The target is the bacterial HTH-type transcriptional regulator Xre.

Target sequence: MENYRKNANIQIGKRLREARNNLGRTQAEIAASFGVSEEHYRKYESGATGLSADKILILYHEYGVDPTYLITGSCLKNDFDVDYYIANCSKEQKDAFVDRVLAFISRMVKK

Starting minibinder sequence: SPLNPAEERVAARLVARLRYIAAKQYAGQDIDEELEDFKATVEEEGLERIFLHAVALFLKEYGSSISTVQGVLDEIARRHN

Here is the predicted structure of the unmutated complex.
Amino acid sequence: MENYRKNANIQIGKRLREARNNLGRTQAEIAASFGVSEEHYRKYESGATGLSADKILILYHEYGVDPTYLITGSCLKNDFDVDYYIANCSKEQKDAFVDRVLAFISRMVKK
Amino acid sequence: SPLNPAEERVAARLVARLRYIAAKQYAGQDIDEELEDFKATVEEEGLERIFLHAVALFLKEYGSSISTVQGVLDEIARRHN
Repeated sequence: MENYRKNANIQIGKRLREARNNLGRTQAEIAASFGVSEEHYRKYESGATGLSADKILILYHEYGVDPTYLITGSCLKNDFDVDYYIANCSKEQKDAFVDRVLAFISRMVKK
Repeated sequence: SPLNPAEERVAARLVARLRYIAAKQYAGQDIDEELEDFKATVEEEGLERIFLHAVALFLKEYGSSISTVQGVLDEIARRHN
């Protein structure tokens, strides 16, 4: 668990740095938005400190950074990992989708 | 009536589309417009029979007790009543 957490933080930090560079922003600018020192912000980019949910929301609302990509590395559409979500869904999610599909097709067969 | 090999290939593509839409919903995305577009495509291309087979295949892969075309039809009938 601790090794997994460290690896996740490193990958999220890398994507945060990439997103900041693509936006053309400095570390100081985003640190100000987070309400933290620039030194503390650098810990997020290196993965030494885990990026909290409130910081992810700031990135989303103020900078348009996609939380799904930031957290998972997956992009919508072309990089969307269908197999991951199929393998990791709950029984409740499966049942809800089955209900939608059955309702959906019932109108077709009633014609 | 069973699918011929050409129809089986179409059914496989429809199953792949169902998997994609399912995964989007599991990821928390809104699928309403995409599902309606899919429905429209099936109806416009006259694929309703093949789609019924695709739904049965999709449910079988999910380990559902509903795993045949007749099972799908029976469940639809039960839900309508």

All structures and effects on binding described here are inferred by computation, and none has been measured.

Variant 1 introduces L35R+E43R into helix 2 of the binder. In the starting design, L35 lies against target F104, and E43 forms a salt bridge with target K111. The pair is predicted to be deleterious, so the starting design remains the running best. No reliable bound structure emerges, but arginine probably suits neither site: it puts charge into a hydrophobic contact and sets a positive side chain beside a lysine.

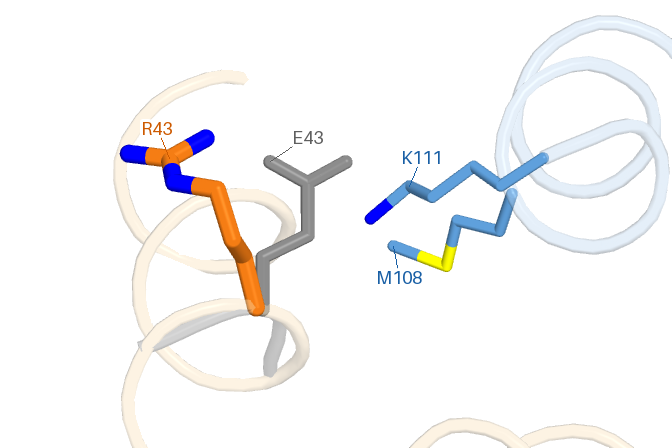
E43R, overlaid on the earlier pose near target M108 and K111, with the old side chain in gray, the new one in orange and target residues in blue. Each close-up shows one of several predicted models, with close polar atoms joined by dashes; some don't hold up in repeat predictions, and the text doesn't count them.

Variant 2 carries E36F+F58L. E36, in helix 2, has no consistent partner on the target, while F58, in helix 3, rests against target F97. This combination is also predicted to be deleterious. Its placement on the target is uncertain, and the cost could come from either the added ring or the removed one.

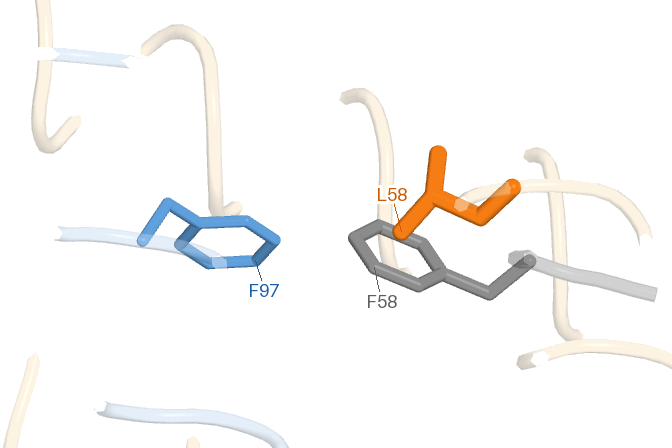
F58L beside target F97.

Variant 3 makes the single mutation A22I in helix 1, where the alanine touches target F97. The prediction is strongly deleterious, and the complex cannot be modelled with confidence. A likely explanation is that the helix approaches the target too closely here to accommodate a larger, β-branched side chain.

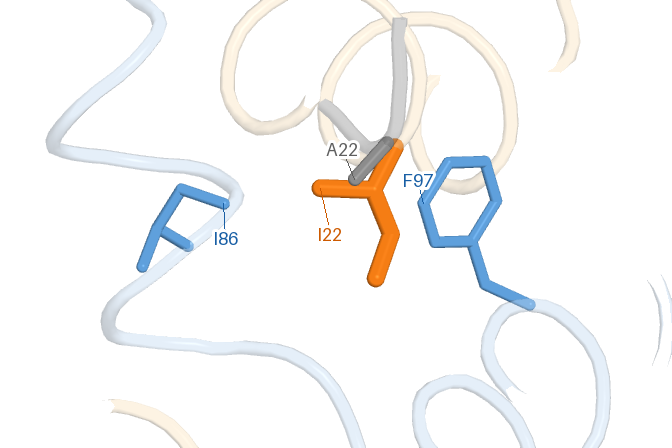
A22I, overlaid on the earlier pose, with target I86 and F97.

Variant 4, A23V, alters the next residue, whose methyl group sits among target F80, V82 and I86. It too is predicted to be strongly deleterious, with no dependable binding mode. Hydrophobic surroundings do not guarantee spare room, and valine's two extra carbons probably overfill this site.

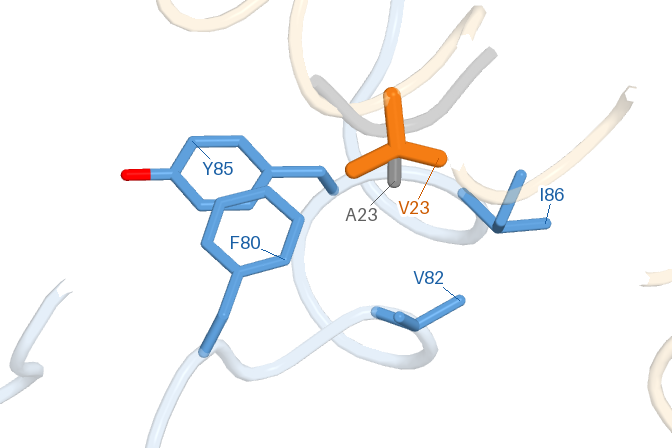
A23V, overlaid on the earlier pose, with target F80, V82, Y85 and I86.

Variant 5 combines K39F+Y62Q. K39, in helix 2, lies along target F104, and Y62, in helix 3, contacts target I86. The pair is predicted to be beneficial and becomes the running best. F39 meets both V101 and F104 of the target, whereas Q62 only grazes target I86 and K94. The binder also shifts: its L18 gains target F97, and its L35 leaves target F104 to take over target F97 and R100 from binder I31. A phenyl ring plausibly suits this nonpolar patch better than lysine does, although the effects of the two mutations cannot be separated.

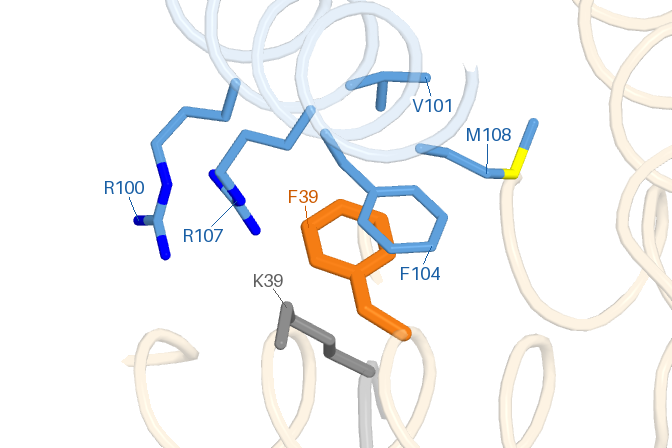
K39F with target R100, V101, F104, R107 and M108.

Variant 6 adds F38L+I76A to this new background. F38, in helix 2, now has no stable target contact, and I76, in helix 4, touches target I105 and S106. The result is predicted to be neutral, and the variant is set aside. Neither new residue holds a contact with the target. As the binder repositions, helix 4 picks up contacts with target I105, M108 and V109, which may offset losses such as that between binder F39 and target V101.

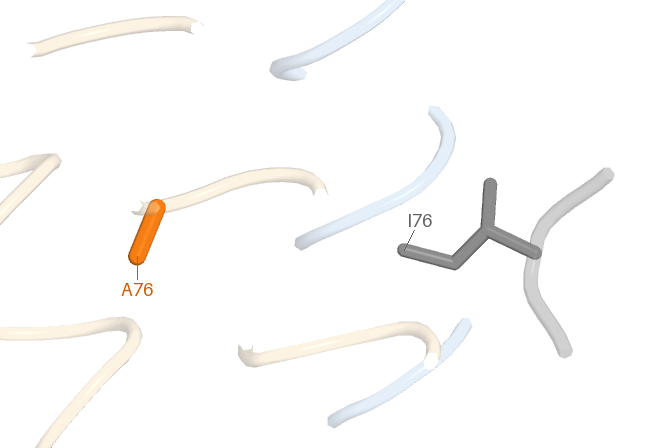
I76A, with the old binder overlaid on the new pose and no target residue near enough to draw.

Variant 7, L18F+L35F, enlarges two leucines: L18 of helix 1, which touches target F97, and L35, which touches target F97 and R100. It is predicted to be deleterious. Both rings keep these partners and also reach target V101, but binder F39 loses V101, and binder E36 loses a salt bridge to target R100. The added bulk seems to displace existing interactions, so a longer reach need not mean a better fit.

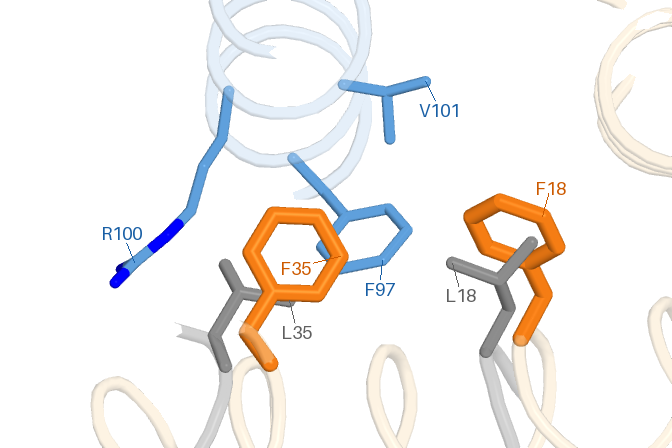
L18F+L35F with target F97, R100 and V101.

In variant 8, E48M replaces a helix 3 glutamate that rests on target M108. The predicted effect is neutral, leaving the running best unchanged. Methionine contacts target F104 as well as M108, but binder E43 trades the former for the latter, and binder L52 loses target M108. Packing appears to be redistributed with little net gain.

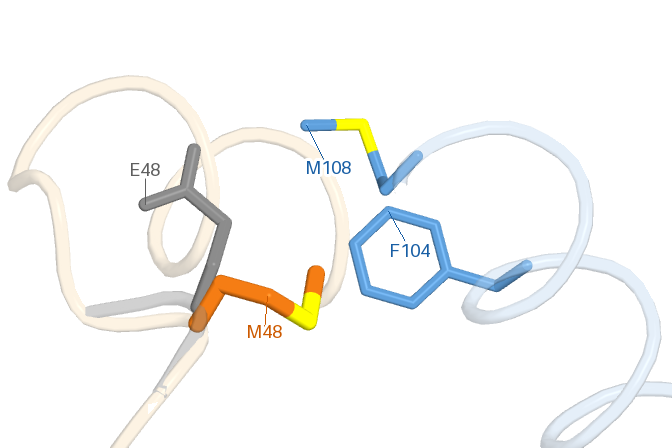
E48M with target F104 and M108.

Variant 9 makes Y26M+A27V in helix 1. Y26 nestles among target Y85, I86, C89, Q93, K94 and F97, with a backbone hydrogen bond to Q93, and A27 touches target F80 and Y85. The pair is predicted to be strongly deleterious and yields no trustworthy pose. Flexible methionine may fail to fill the ring's pocket, valine may crowd its aromatic neighbours, or both may contribute.

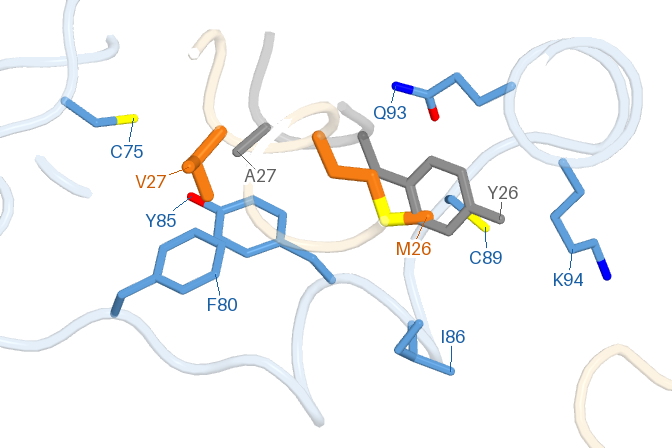
Y26M+A27V, overlaid on the earlier pose, with target C75, F80, Y85, I86, C89, Q93 and K94.

Variant 10, I21L, exchanges a helix 1 residue in contact with target F97 for its isomer. The mutation is predicted to be beneficial and is carried forward. L21 retains that contact while its surroundings adjust: binder Q25 gains a hydrogen bond to target R100 as binder E36 loses its salt bridge there, and binder I31 replaces L35 against target F97. Leucine branches farther from the backbone and generally favors helices more than isoleucine does, which may let helix 1 settle more comfortably.

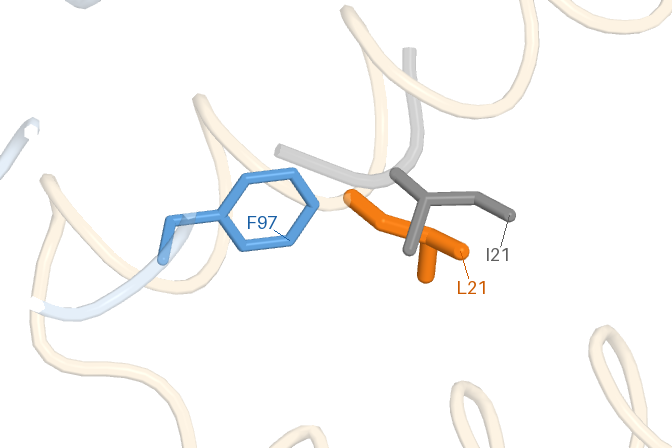
I21L beside target F97.

Variant 11 carries R19A+I76A. R19, in helix 1, touches target V82 and forms a salt bridge with target D83, while I76 lies against target I105 and S106. Together the truncations are predicted to be neutral, and the running best stands. A19 only brushes target V82 and I86, and A76 meets target L102 and I105. The salt bridge appears dispensable, unless the change in helix 4 compensates for its loss.

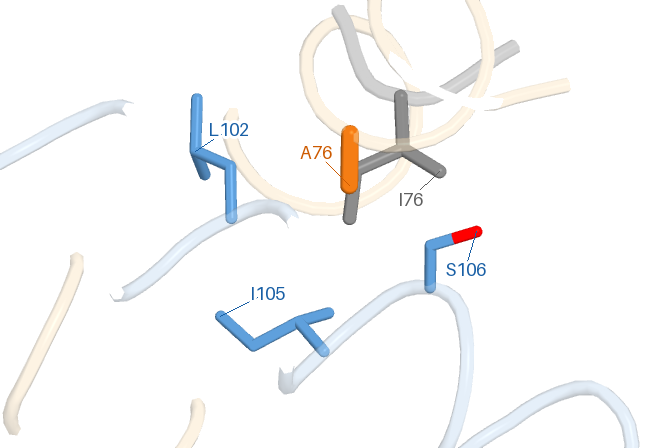
I76A with target L102, I105 and S106.

Variant 12 introduces Q25M+L59V. Q25, in helix 1, contacts target F97 and hydrogen-bonds to target R100, and L59, in helix 3, touches target V98. This variant is predicted to be deleterious. M25 lies against target A96 and F97 but lacks the amide that made the hydrogen bond, and the shorter V59 no longer reliably reaches the target. Either loss could account for the result.

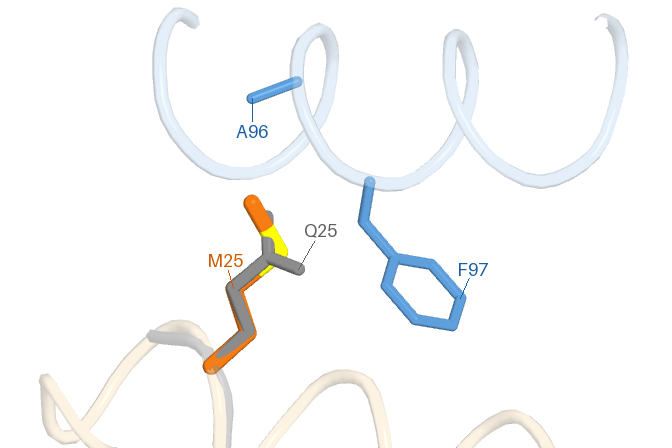
Q25M with target A96 and F97, the old binder overlaid on the new pose.

Variant 13, A22V+K24Y, changes two helix 1 residues that touch target F97 and F80, respectively. A strongly deleterious effect is predicted. V22 adds target I86 and Y24 adds target C75, yet binder Y20, A23 and Q25 lose their respective contacts with target F80, I86 and R100. As with A22I, a branched residue at position 22 may wedge the helix away, though the tyrosine could share the blame.

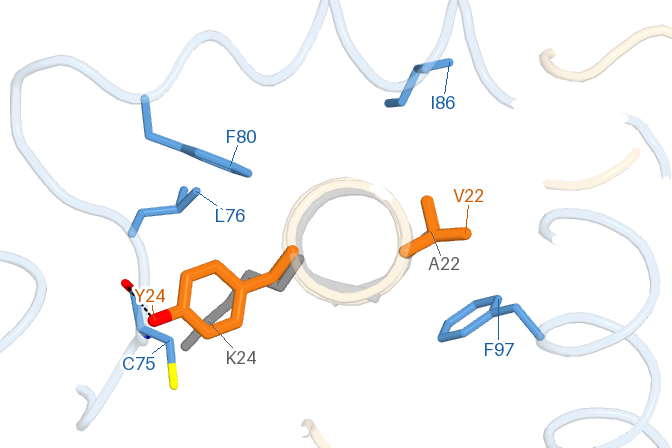
A22V+K24Y with target C75, L76, F80, I86 and F97, the old binder overlaid on the new pose.

Variant 14, Y26F, removes the hydroxyl from the ring enclosed by target Y85, I86, C89, Q93, K94 and F97. It is predicted to be neutral, and tyrosine stays. Phenylalanine preserves all these contacts, along with the backbone hydrogen bond to target Q93, suggesting that the ring does the work and the hydroxyl adds little.

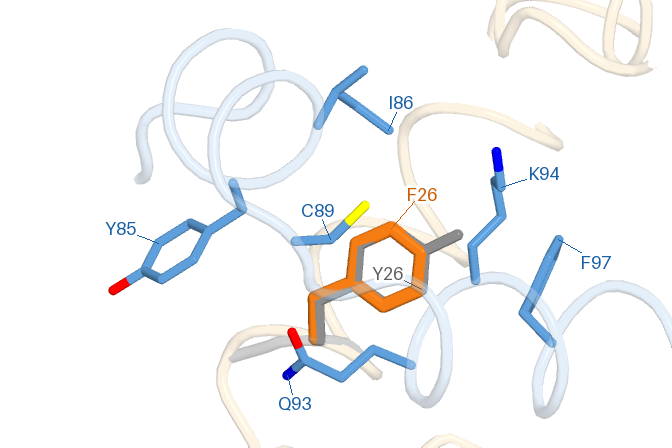
Y26F with target Y85, I86, C89, Q93, K94 and F97, the old binder overlaid on the new pose.

Variant 15 combines A27L+I31K. A27 lies against target F80 and Y85, and I31, in the following loop, touches target F97. The combination is predicted to be deleterious. L27 keeps both aromatic partners, but K31 makes no lasting contact. Binder D30 gains a salt bridge to target R100, while binder R79 loses one to target D99. Removing a hydrophobic neighbour of target F97 is a plausible cost, as is extra bulk at position 27.

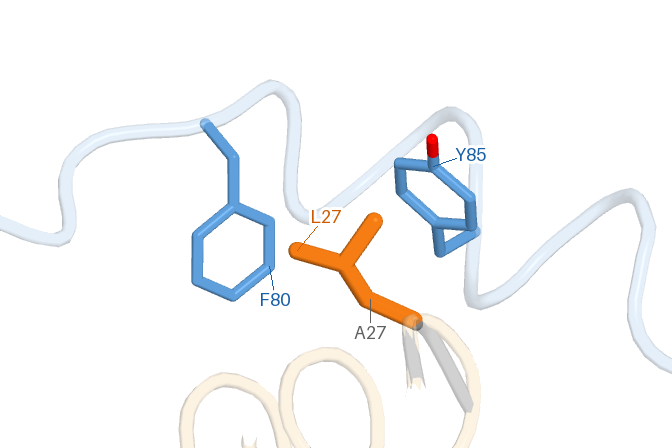
A27L with target F80 and Y85.

Variant 16, A23G, deletes the methyl group that sits among target F80, V82 and I86. The mutation is predicted to be deleterious. Glycine makes only glancing contact with these residues and target Y85, and its flexibility may also weaken the helix. Taken with A23V, this suggests a site sized for alanine, where overfilling costs more than underfilling.

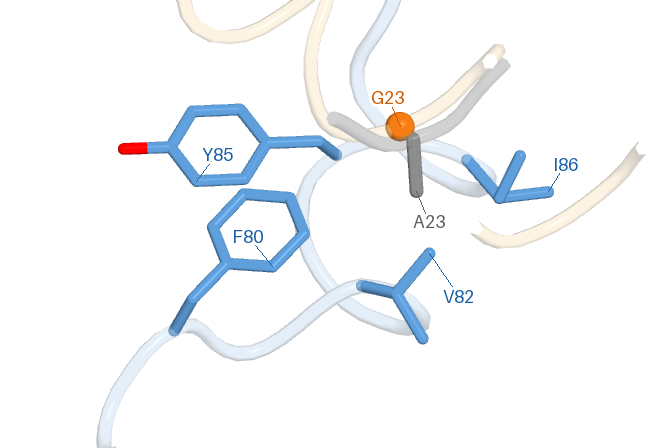
A23G with target F80, V82, Y85 and I86.

Variant 17 makes D30N+I76A. The loop residue D30 has no consistent target partner, and I76 contacts target I105 and S106. The pair is predicted to be beneficial and joins the running best. N30 hydrogen-bonds to target E18 and makes a backbone hydrogen bond with target Y69. A76 meets target L102 and I105. Nearby, binder E75 and R79 also reach target L102, and R79 gains a salt bridge to target D95, although binder H80 gives up some contacts. A neutral amide should approach a glutamate more readily than aspartate can. Since both earlier variants containing I76A are predicted to be neutral, D30N may matter here, but no variant isolates it.

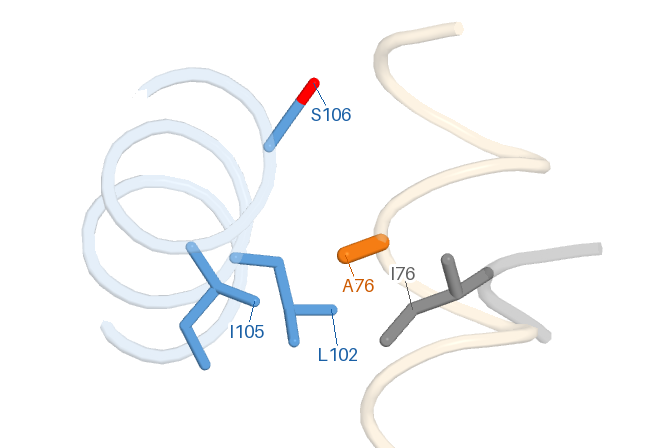
I76A with target L102, I105 and S106.

Variant 18 tests F58L alone, replacing the helix 3 ring that rests against target F97. The change is predicted to be neutral and is not retained. L58 scarcely reaches target F97, so this contact seems to contribute little. That raises suspicion of E36F in variant 2, although the different backgrounds prevent a firm conclusion.

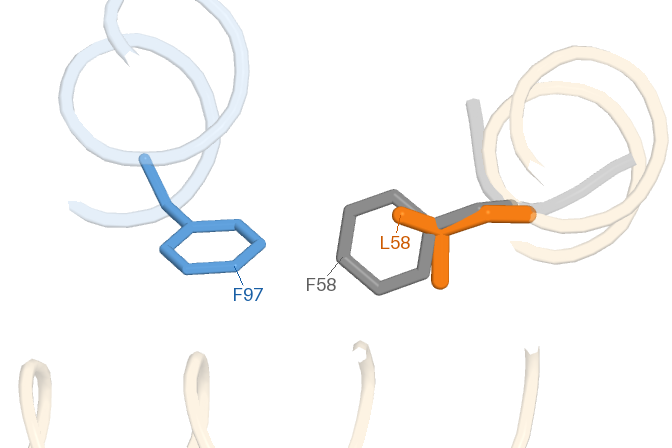
F58L beside target F97.

The best design overall is variant 17, which carries I21L+D30N+K39F+Y62Q+I76A and ranks far above the starting design in the predictions.

Final sequence: SPLNPAEERVAARLVARLRYLAAKQYAGQNIDEELEDFFATVEEEGLERIFLHAVALFLKEQGSSISTVQGVLDEAARRHN

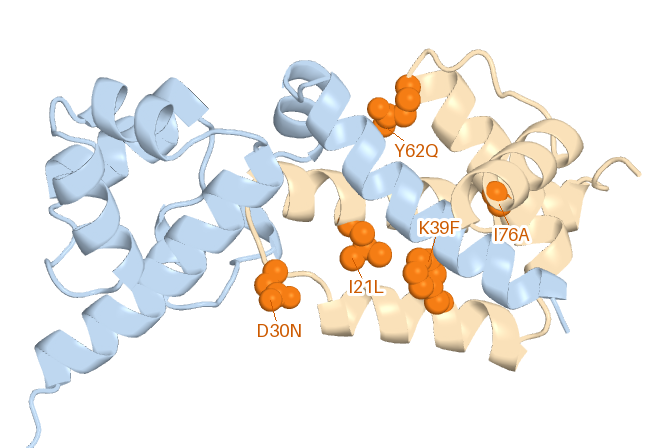
The whole final complex, with the target in pale blue, the binder in pale orange and the side chains that differ from the start as orange spheres.

Against this target, the predictions favor a binder whose helix 1 fits closely onto the hydrophobic surface formed by target F80, V82, Y85, I86 and F97. On the binder, that means alanine at 22 and 23, leucine over isoleucine at 21, and an aromatic ring at 26, where tyrosine and phenylalanine serve about equally. Evidence from paired mutations, which is less direct, supports alanine at 27, glutamine at 25 facing target R100, and a loop with a neutral amide at 30 and a hydrophobic residue at 31.

The other binder helices cover the target from V98 to M108. Here the favored design has leucine at 35 and 59, phenylalanine at 39 together with glutamine at 62, and alanine at 76, all likewise tested only in pairs. Binder positions 19, 38, 48 and 58 appear more forgiving. The predictions argue most clearly against β-branched residues at 22 or 23 and glycine at 23. They also disfavor paired phenylalanines at 18 and 35, and combinations that put positive charge at 31, 35 or 43 or shorten the side chain at 59.